The target is a DUF2783 domain-containing protein from Rhizobiaceae, possibly just one domain of it: MKTIDNSTHTIAKPPLSPPDISLVERAFLRSLDMLHLSTRDPEAVRLAALAIHLFQTGLHDEDFLRRALLEAGEQRDDR

The starting binder is a 113-residue nanobody, numbered sequentially rather than by an antibody scheme: QVQLQESGGGLVQPGGSLRLSCAASGTTFRSLVMGWYRQAPGKERELVASILLSGGTGYAESVEGRFTISRDNVKNTLYLQMNSLKPEDTAMYYCRDALSDSWGQGTQVTVSS

Predicted complex (target, then binder):
């Protein structure tokens, strides 16, 4: 029995492998291109962090990840 | 803060169907990406289905054609329709809001002859 009694003790998040980094980078850069953003844009920084986070939640399909990032970039005027 | 509550699990025979629900509550529920995950005893939790706010969906190969994810943004509810269930689908099922990194407590699905 573990001494930690939080209900959130479940999944380890392994570090990104080189192929994982490449996948995330491709999805990220394609989403920036579609949003007409440069990598120096403050919004690009937010989307980069989001891309890594979403990959770590299990989104390993490059096209789905790209679509998620595009929607995230488009939603900034929604709220 | 988003709070998530799964329901709809149960015991079902192979070939049967179940519909899982995940009710979301909190100050803002406009999560860009929602997903259903499952974890069988002794195995890693795995993504089963994902859905974008726009309605775009993705599925794990093992469930493609049998499971359907959907969402109702008026009711703040995520669904997983599970058809043609197999013993291999036995697991605790969780919903997740990817942006808030929130999980529900899970609902058990048991497929047994």
């Amino acid at each position: 029995m573990k001494t930690i009694d939080n209900s959130t003790h479940t999944i380890a998040k392994p570090p990104l492998s080189p192929p994982d980094i490449s996948l995330v980078e491709r999805a990220f850069l394609r989403s920036l291109d579609m949003l007409h953003l440069s990598t120096r844009d403050p919004e690009a920084v937010r989307l980069a962090a989001l891309a890594i986070h979403l990959f770590q939640t299990g989104l390993h399909d490059e096209d789905f990840l790209r679509r998620a990032l595009l929607e995230a970039g488009e939603q900034r005027d929604d709220r | 803060q988003v709070q998530l509550q799964e329901s709809g699990g149960g015991l079902v025979q192979p070939g049967g169907s179940l519909r899982l629900s995940c009710a979301a509550s909190g100050t803002t529920f406009r999560s860009l990406v929602m997903g259903w995950y499952r974890q069988a005893p002794g195995k890693e939790r795995e993504l089963v289905a994902s859905i974008l706010l726009s309605g775009g969906t993705g599925y794990a190969e093992s469930v493609e054609g049998r499971f359907t994810i959907s969402r109702d943004n008026v009711k703040n509810t995520l669904y997983l329709q599970m058809n043609s269930l197999k013993p291999e689908d036995t697991a605790m099922y969780y919903c997740r809001d990817a942006l808030s990194d929130s999980w529900g407590q899970g609902t058990q699905v048991t497929v047994s002859s």

The site is mostly helical, with target residues L50, H53, L54, T57, F64, R67, A68, E71, A72 and Q75 in helices and G58, L59 and D61 in loops. The nanobody meets it with CDR1, CDR2, CDR3 and the framework residues Y37 and L47. Every structure and binding outcome here comes from computer prediction, and none is measured.

Each candidate makes one substitution in the template, the best design so far, and is compared with it. Only a candidate that does better replaces the template.

What happens with S54→N in the binder's CDR2, where serine hydrogen-bonds to target E71 through both its backbone and its side chain? Predicted binding is sharply reduced, and no reliable complex emerges. Asparagine can also form hydrogen bonds, but its longer side chain may be unable to reproduce the geometry of the serine hydroxyl.

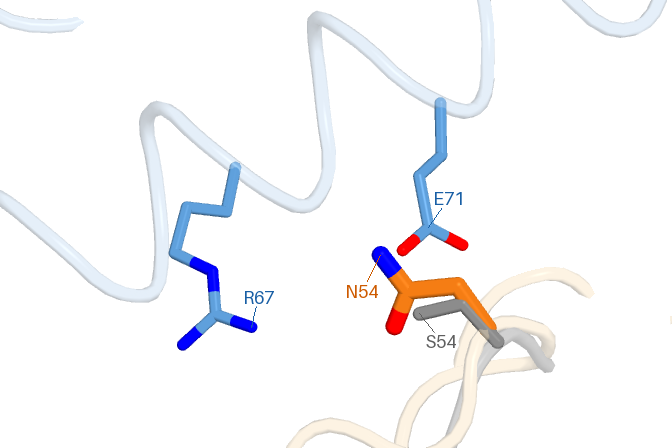
S54→N is laid onto the earlier design's pose near target R67 and E71, with the old side chain gray, the new one orange and target residues blue. Only one of the repeated predictions is pictured each time, with dashes for its possible hydrogen bonds; only those that persist from model to model count as bonds in the text.

How does G58→N fare, given that this CDR2 glycine only grazes target F64? The candidate is a better predicted binder and becomes the template. N58 packs against target D61 and F64. A modest polar side chain probably fills space that glycine leaves empty, and suits a spot bordered by both an acid and an aromatic ring.

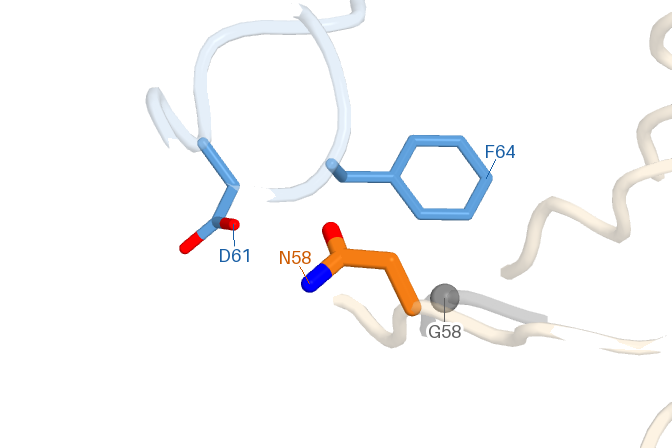
G58→N is shown with target D61 and F64.

In CDR1, L32 rests against target E71 and A72. What does L32→F do? It is computed to be unfavorable. F32 keeps A72 and reaches target L50, L54 and A68, but no longer packs on E71, which gains a hydrogen bond from the backbone of binder L53. The ring finds more hydrophobic neighbors, yet apparently fits the helix less well than leucine.

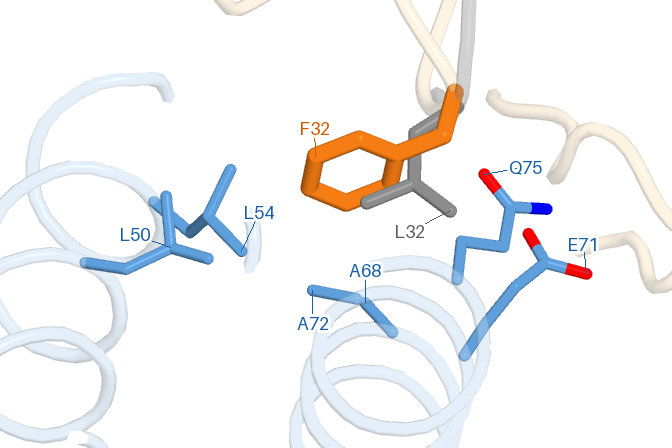
L32→F is shown with target L50, L54, A68, E71, A72 and Q75.

Binder L52, in CDR2, lies against target F64, R67, A68 and E71. What is the effect of L52→W? This candidate badly underperforms in silico, with no dependable pose. Leucine is already surrounded by residues from successive helical turns, so there is probably too little room for an indole.

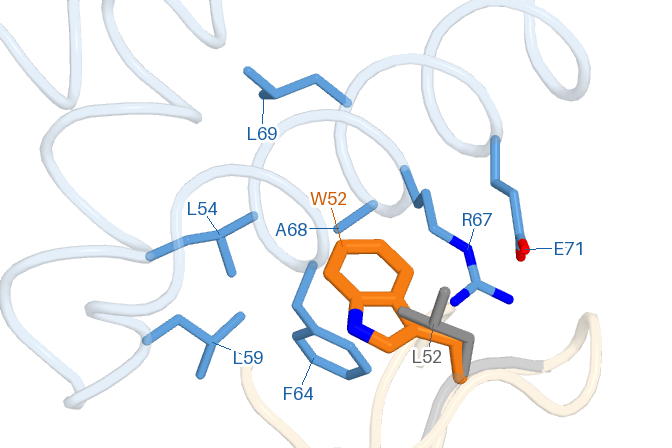
L52→W is laid onto the earlier design's pose among target L54, L59, F64, R67, A68, L69 and E71.

What about L52→I, with the same leucine contacts to F64, R67, A68 and E71 in play? It too is a far poorer predicted binder, and the model cannot place it with confidence. Isoleucine matches leucine in size and hydrophobicity but branches closer to the backbone, which suggests that shape matters here as well as bulk.

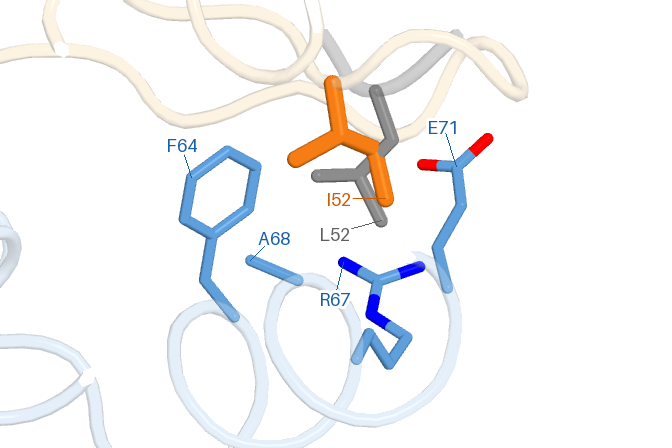
L52→I is shown with target F64, R67, A68 and E71.

The template's N58 packs against target D61 and F64. How does N58→F compare? The substitution is expected to hurt. F58 touches the same residues, so the contacts alone do not explain the result. One possibility is that a large nonpolar ring is a worse neighbor than an amide for the charged D61.

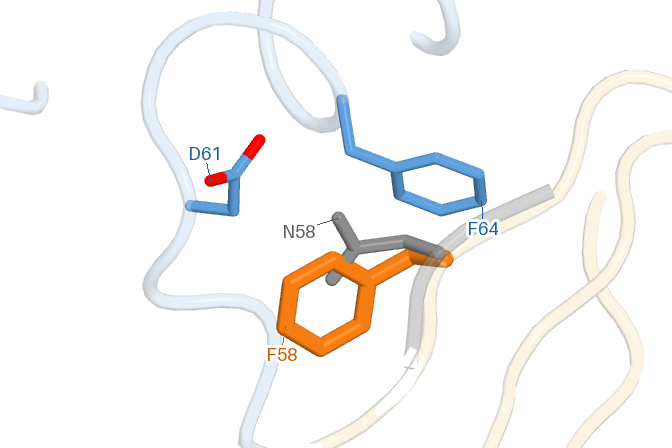
N58→F is shown with target D61 and F64.

In CDR3, L99 makes only glancing contact with target L50 and L54. What follows from L99→I? Predicted binding is improved, and I99 joins N58 in the template. Isoleucine still touches lightly, now brushing target H53 too. Elsewhere, binder V33 gains packing on target L54 and binder R96 on target T57, while binder L47 loses target L59. The benefit may come from a small resettling of the interface more than from I99's own contacts.

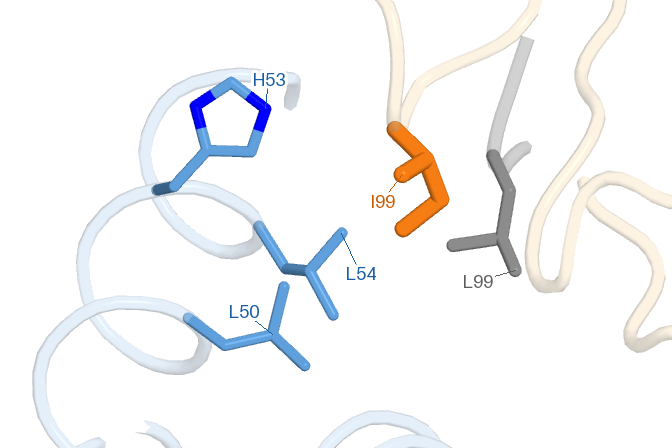
L99→I is shown with target L50, H53 and L54.

What does D101→E do to a CDR3 aspartate that just skims target H53 and T57? It is computed to be strongly unfavorable, leaving no trustworthy complex. The charge is the same, and such faint contacts do not account for the loss. The shorter aspartate may help hold CDR3 in shape.

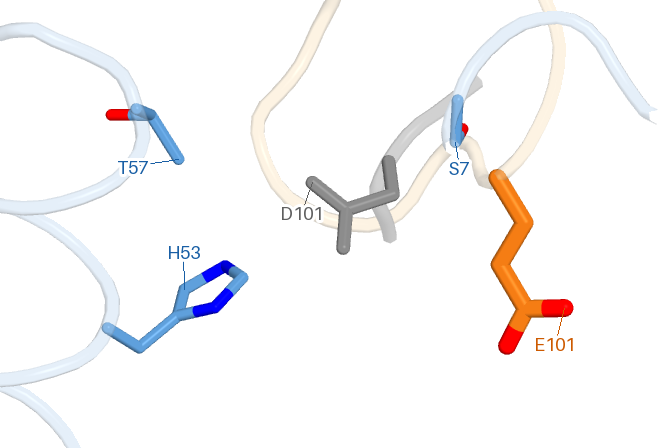
D101→E is laid onto the earlier design's pose near target S7, H53 and T57.

Binder L53, in CDR2, lightly touches target E71 and Q75. What comes of L53→K? Predicted binding is essentially unchanged, and the template keeps leucine. K53 brushes the same residues and forms no salt bridge with E71. The flexible lysine probably stays largely in solvent, where its charge adds little.

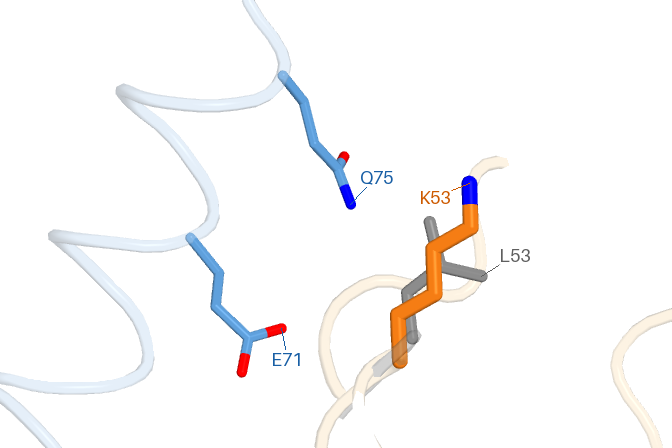
L53→K is shown with target E71 and Q75.

How does S54→Y fare in place of the binder serine that hydrogen-bonds to target E71? The candidate is a much poorer predicted binder, and its placement on the target is uncertain. Tyrosine has a hydroxyl, but carries it at the far end of a bulky ring, presumably well beyond the spot where serine meets the glutamate.

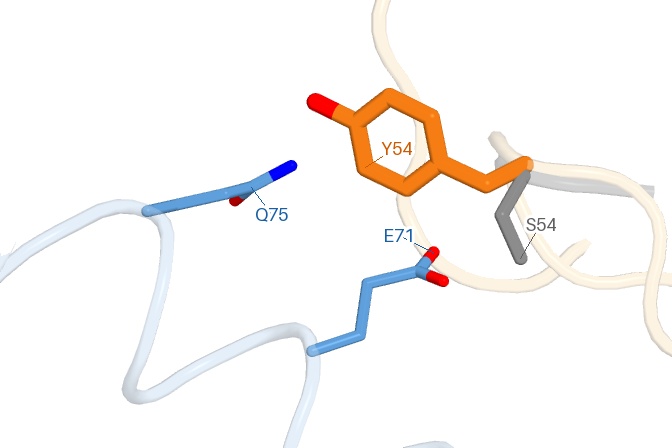
S54→Y is laid onto the earlier design's pose near target E71 and Q75.

What is the result of L52→H, where the binder's leucine sits among target F64, R67, A68 and E71? Predicted binding falls steeply, again without a credible pose. Histidine is flat and polar, and likely a poor match for F64 and A68. Together with tryptophan and isoleucine, it points to a need for leucine's particular nonpolar shape.

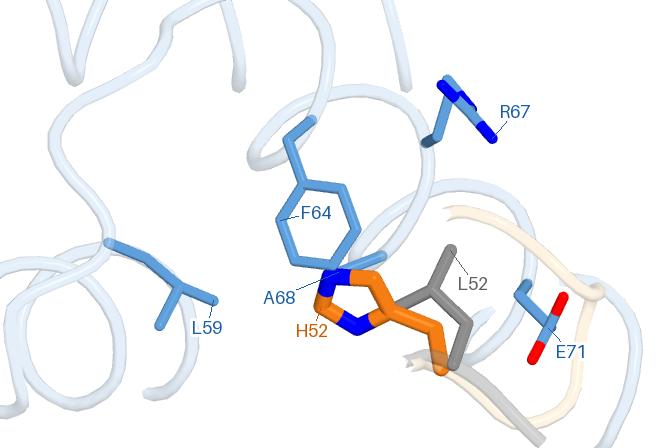
L52→H is laid onto the earlier design's pose among target L59, F64, R67, A68 and E71.

Binder S54 reaches target E71 with both backbone and hydroxyl. What happens with S54→L? The candidate underperforms in silico, though less severely than the asparagine and tyrosine versions. Binder L54 keeps the backbone hydrogen bond and packs on E71, but the side-chain hydrogen bond is gone. All three results suggest that a short hydroxyl suits this position, although they leave open why leucine is tolerated better than asparagine.

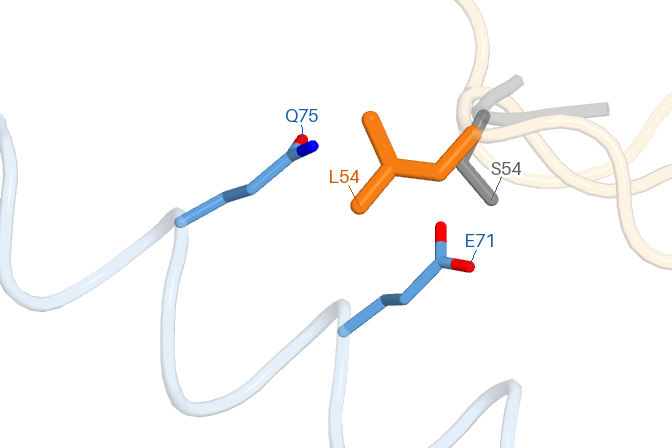
S54→L is shown with target E71 and Q75.

What does L32→R do where the binder's leucine packs on target E71 and A72? It is expected to hurt considerably. R32 keeps both contacts and hydrogen-bonds to the backbone of E71, without a salt bridge to its side chain. Binder R96 gains a hydrogen bond to target T57 and binder I99 packs on target L50, while binder V33 loses target L54. The added contacts may fail to repay the cost of confining a long, charged side chain beside A72.

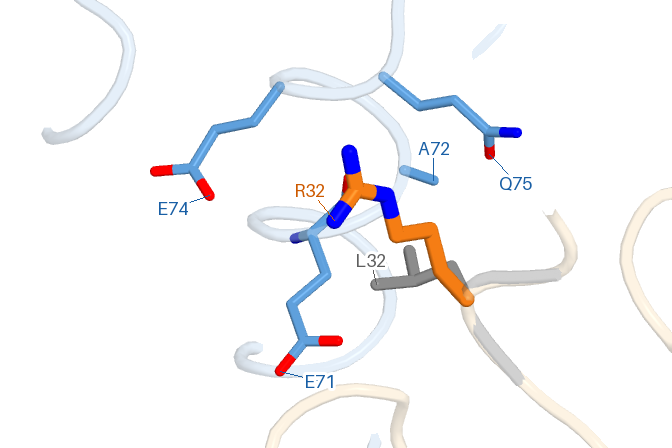
L32→R is shown with the old binder laid onto the new pose, near target E71, A72, E74 and Q75.

The binder has its own T57, in CDR2, which grazes target F64 and R67. How does T57→L turn out? Predicted binding is greatly reduced, and the model settles on no convincing arrangement. The slight target contacts offer little explanation. Threonine's small, branched side chain may instead support the conformation of CDR2.

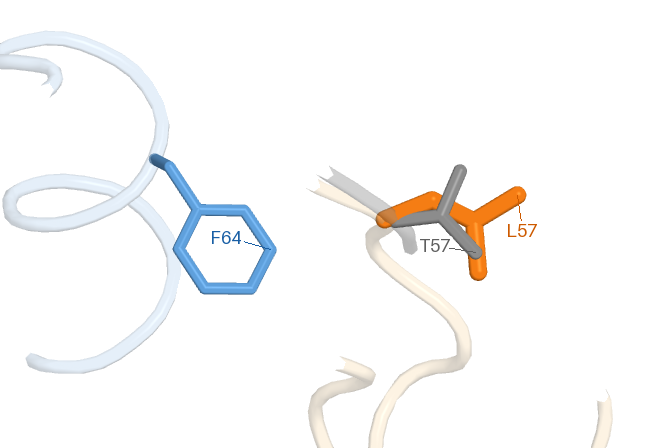
Binder T57→L is laid onto the earlier design's pose near target F64.

In CDR3, R96 packs against the target's T57. What is the effect of R96→G? The substitution is computed to be unfavorable. G96 has no stable contact with the target, binder V33 loses target L54, and binder Y37 loses its hydrogen bond to the backbone of target T57. The arginine thus seems to steady neighboring contacts as well as making its own.

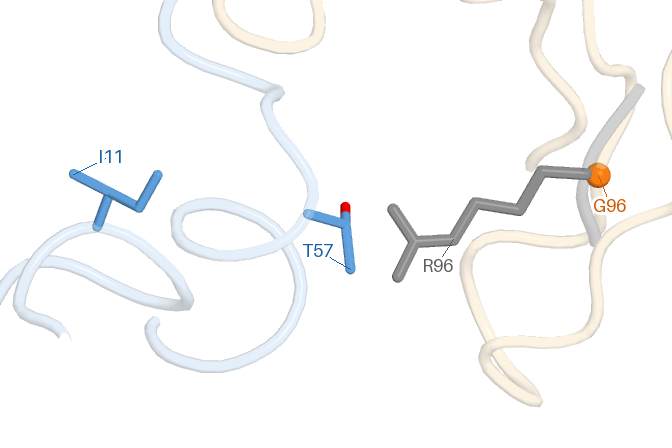
R96→G is shown with target I11 and T57.

And T57→N, at the binder threonine that lightly touches target F64 and R67? This is a poorer predicted binder, though by a smaller margin than with leucine. N57 brushes the same residues, so the contacts do not reveal the cause. Both replacements remove threonine's hydroxyl and its branch next to the backbone, either of which could matter to the loop.

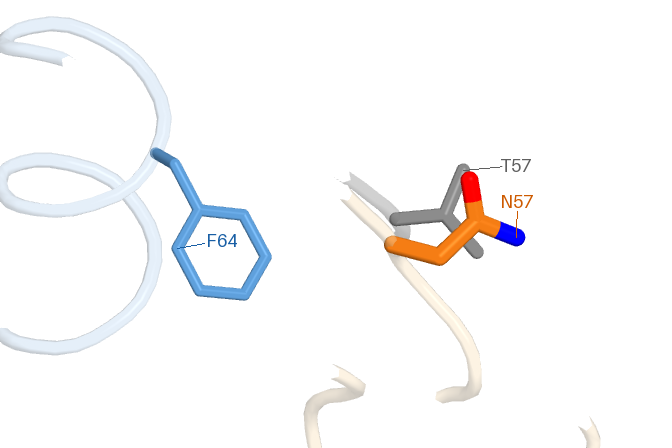
Binder T57→N is shown with target F64.

How does L32→M compare with the binder's leucine, which lies against target E71 and A72? It underperforms in silico. M32 retains both contacts and extends to target Q75. Like phenylalanine and arginine, methionine adds contacts without benefit, suggesting that leucine's compact fit counts for more than reach.

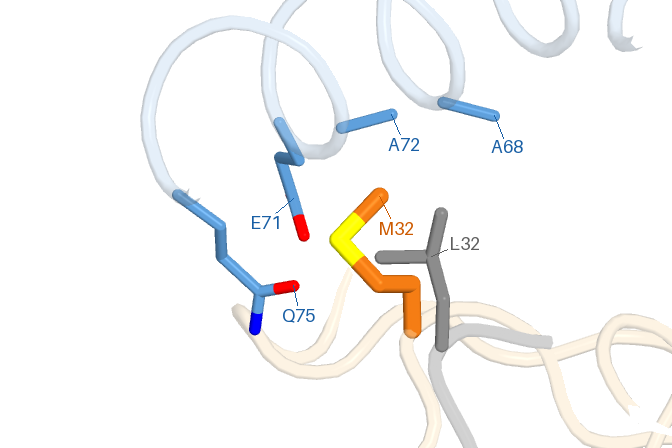
L32→M is shown with target A68, E71, A72 and Q75.

What does L53→F do at the CDR2 leucine that skims target E71 and Q75? It is computed to be highly unfavorable. F53 makes the same faint contacts, which leaves the size of the drop unexplained. Since lysine is tolerated, a rigid ring may be harder than a flexible chain to accommodate at this polar edge.

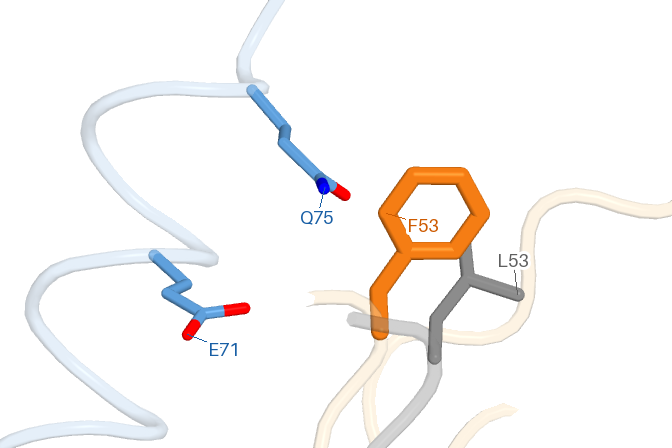
L53→F is shown with target E71 and Q75.

In CDR3, A98 hydrogen-bonds through its backbone to target H53 and packs on target T57. What happens with A98→L? The candidate outperforms the template in silico and replaces it. L98 keeps both interactions and also packs on target L59, although binder V33 loses its contact with target L54. The longer side chain probably helps by covering a hydrophobic loop residue beyond alanine's reach.

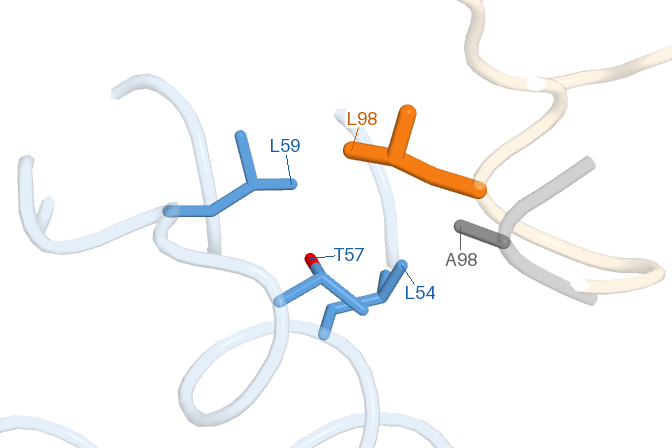
A98→L is shown with target L54, T57 and L59.

The best design overall carries G58→N, L99→I and A98→L. It is a far better predicted binder than the starting nanobody, and its interface is modeled with confidence.

Its sequence is: QVQLQESGGGLVQPGGSLRLSCAASGTTFRSLVMGWYRQAPGKERELVASILLSGGTNYAESVEGRFTISRDNVKNTLYLQMNSLKPEDTAMYYCRDLISDSWGQGTQVTVSS

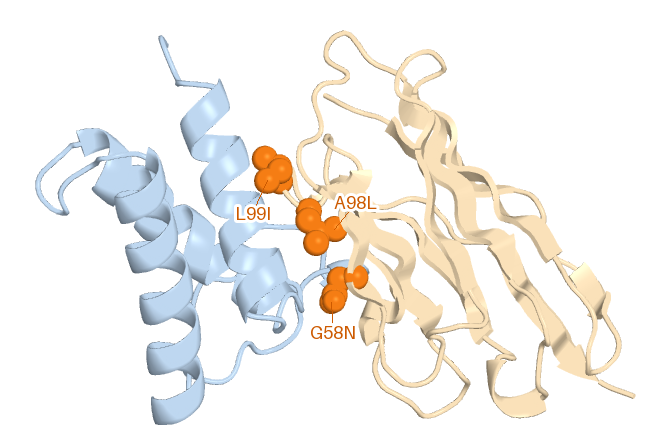
The whole final complex is shown with the target pale blue, the binder pale orange and the side chains that differ from the start as orange spheres.

Along the target helix that runs from F64 to A72, the predictions favor a close fit of modest side chains. That means leucine at binder position 52 against F64, R67, A68 and E71, leucine at 32 against E71 and A72, and serine at 54 to hydrogen-bond with E71. Binder S50 also packs on F64, and at 58 asparagine serves D61 and F64 better than glycine or phenylalanine does.

Around target H53, T57 and L59, they favor leucine at binder position 98, which combines a backbone hydrogen bond with hydrophobic packing, alongside isoleucine at 99 and arginine at 96. The framework contributes Y37, bonded to the backbone of target T57, and L47, packed on target G58 and L59, though neither is varied here.

The predictions argue against aromatic rings at binder positions 32, 52, 53, 54 and 58, against arginine at 32, and against removing the side chain at 96. Even conservative changes at L52 and D101 are expected to hurt, and binder T57 is best kept despite its light contact. Added size is favored where a small residue has room to reach more of the target while the existing hydrogen bonds stay in place.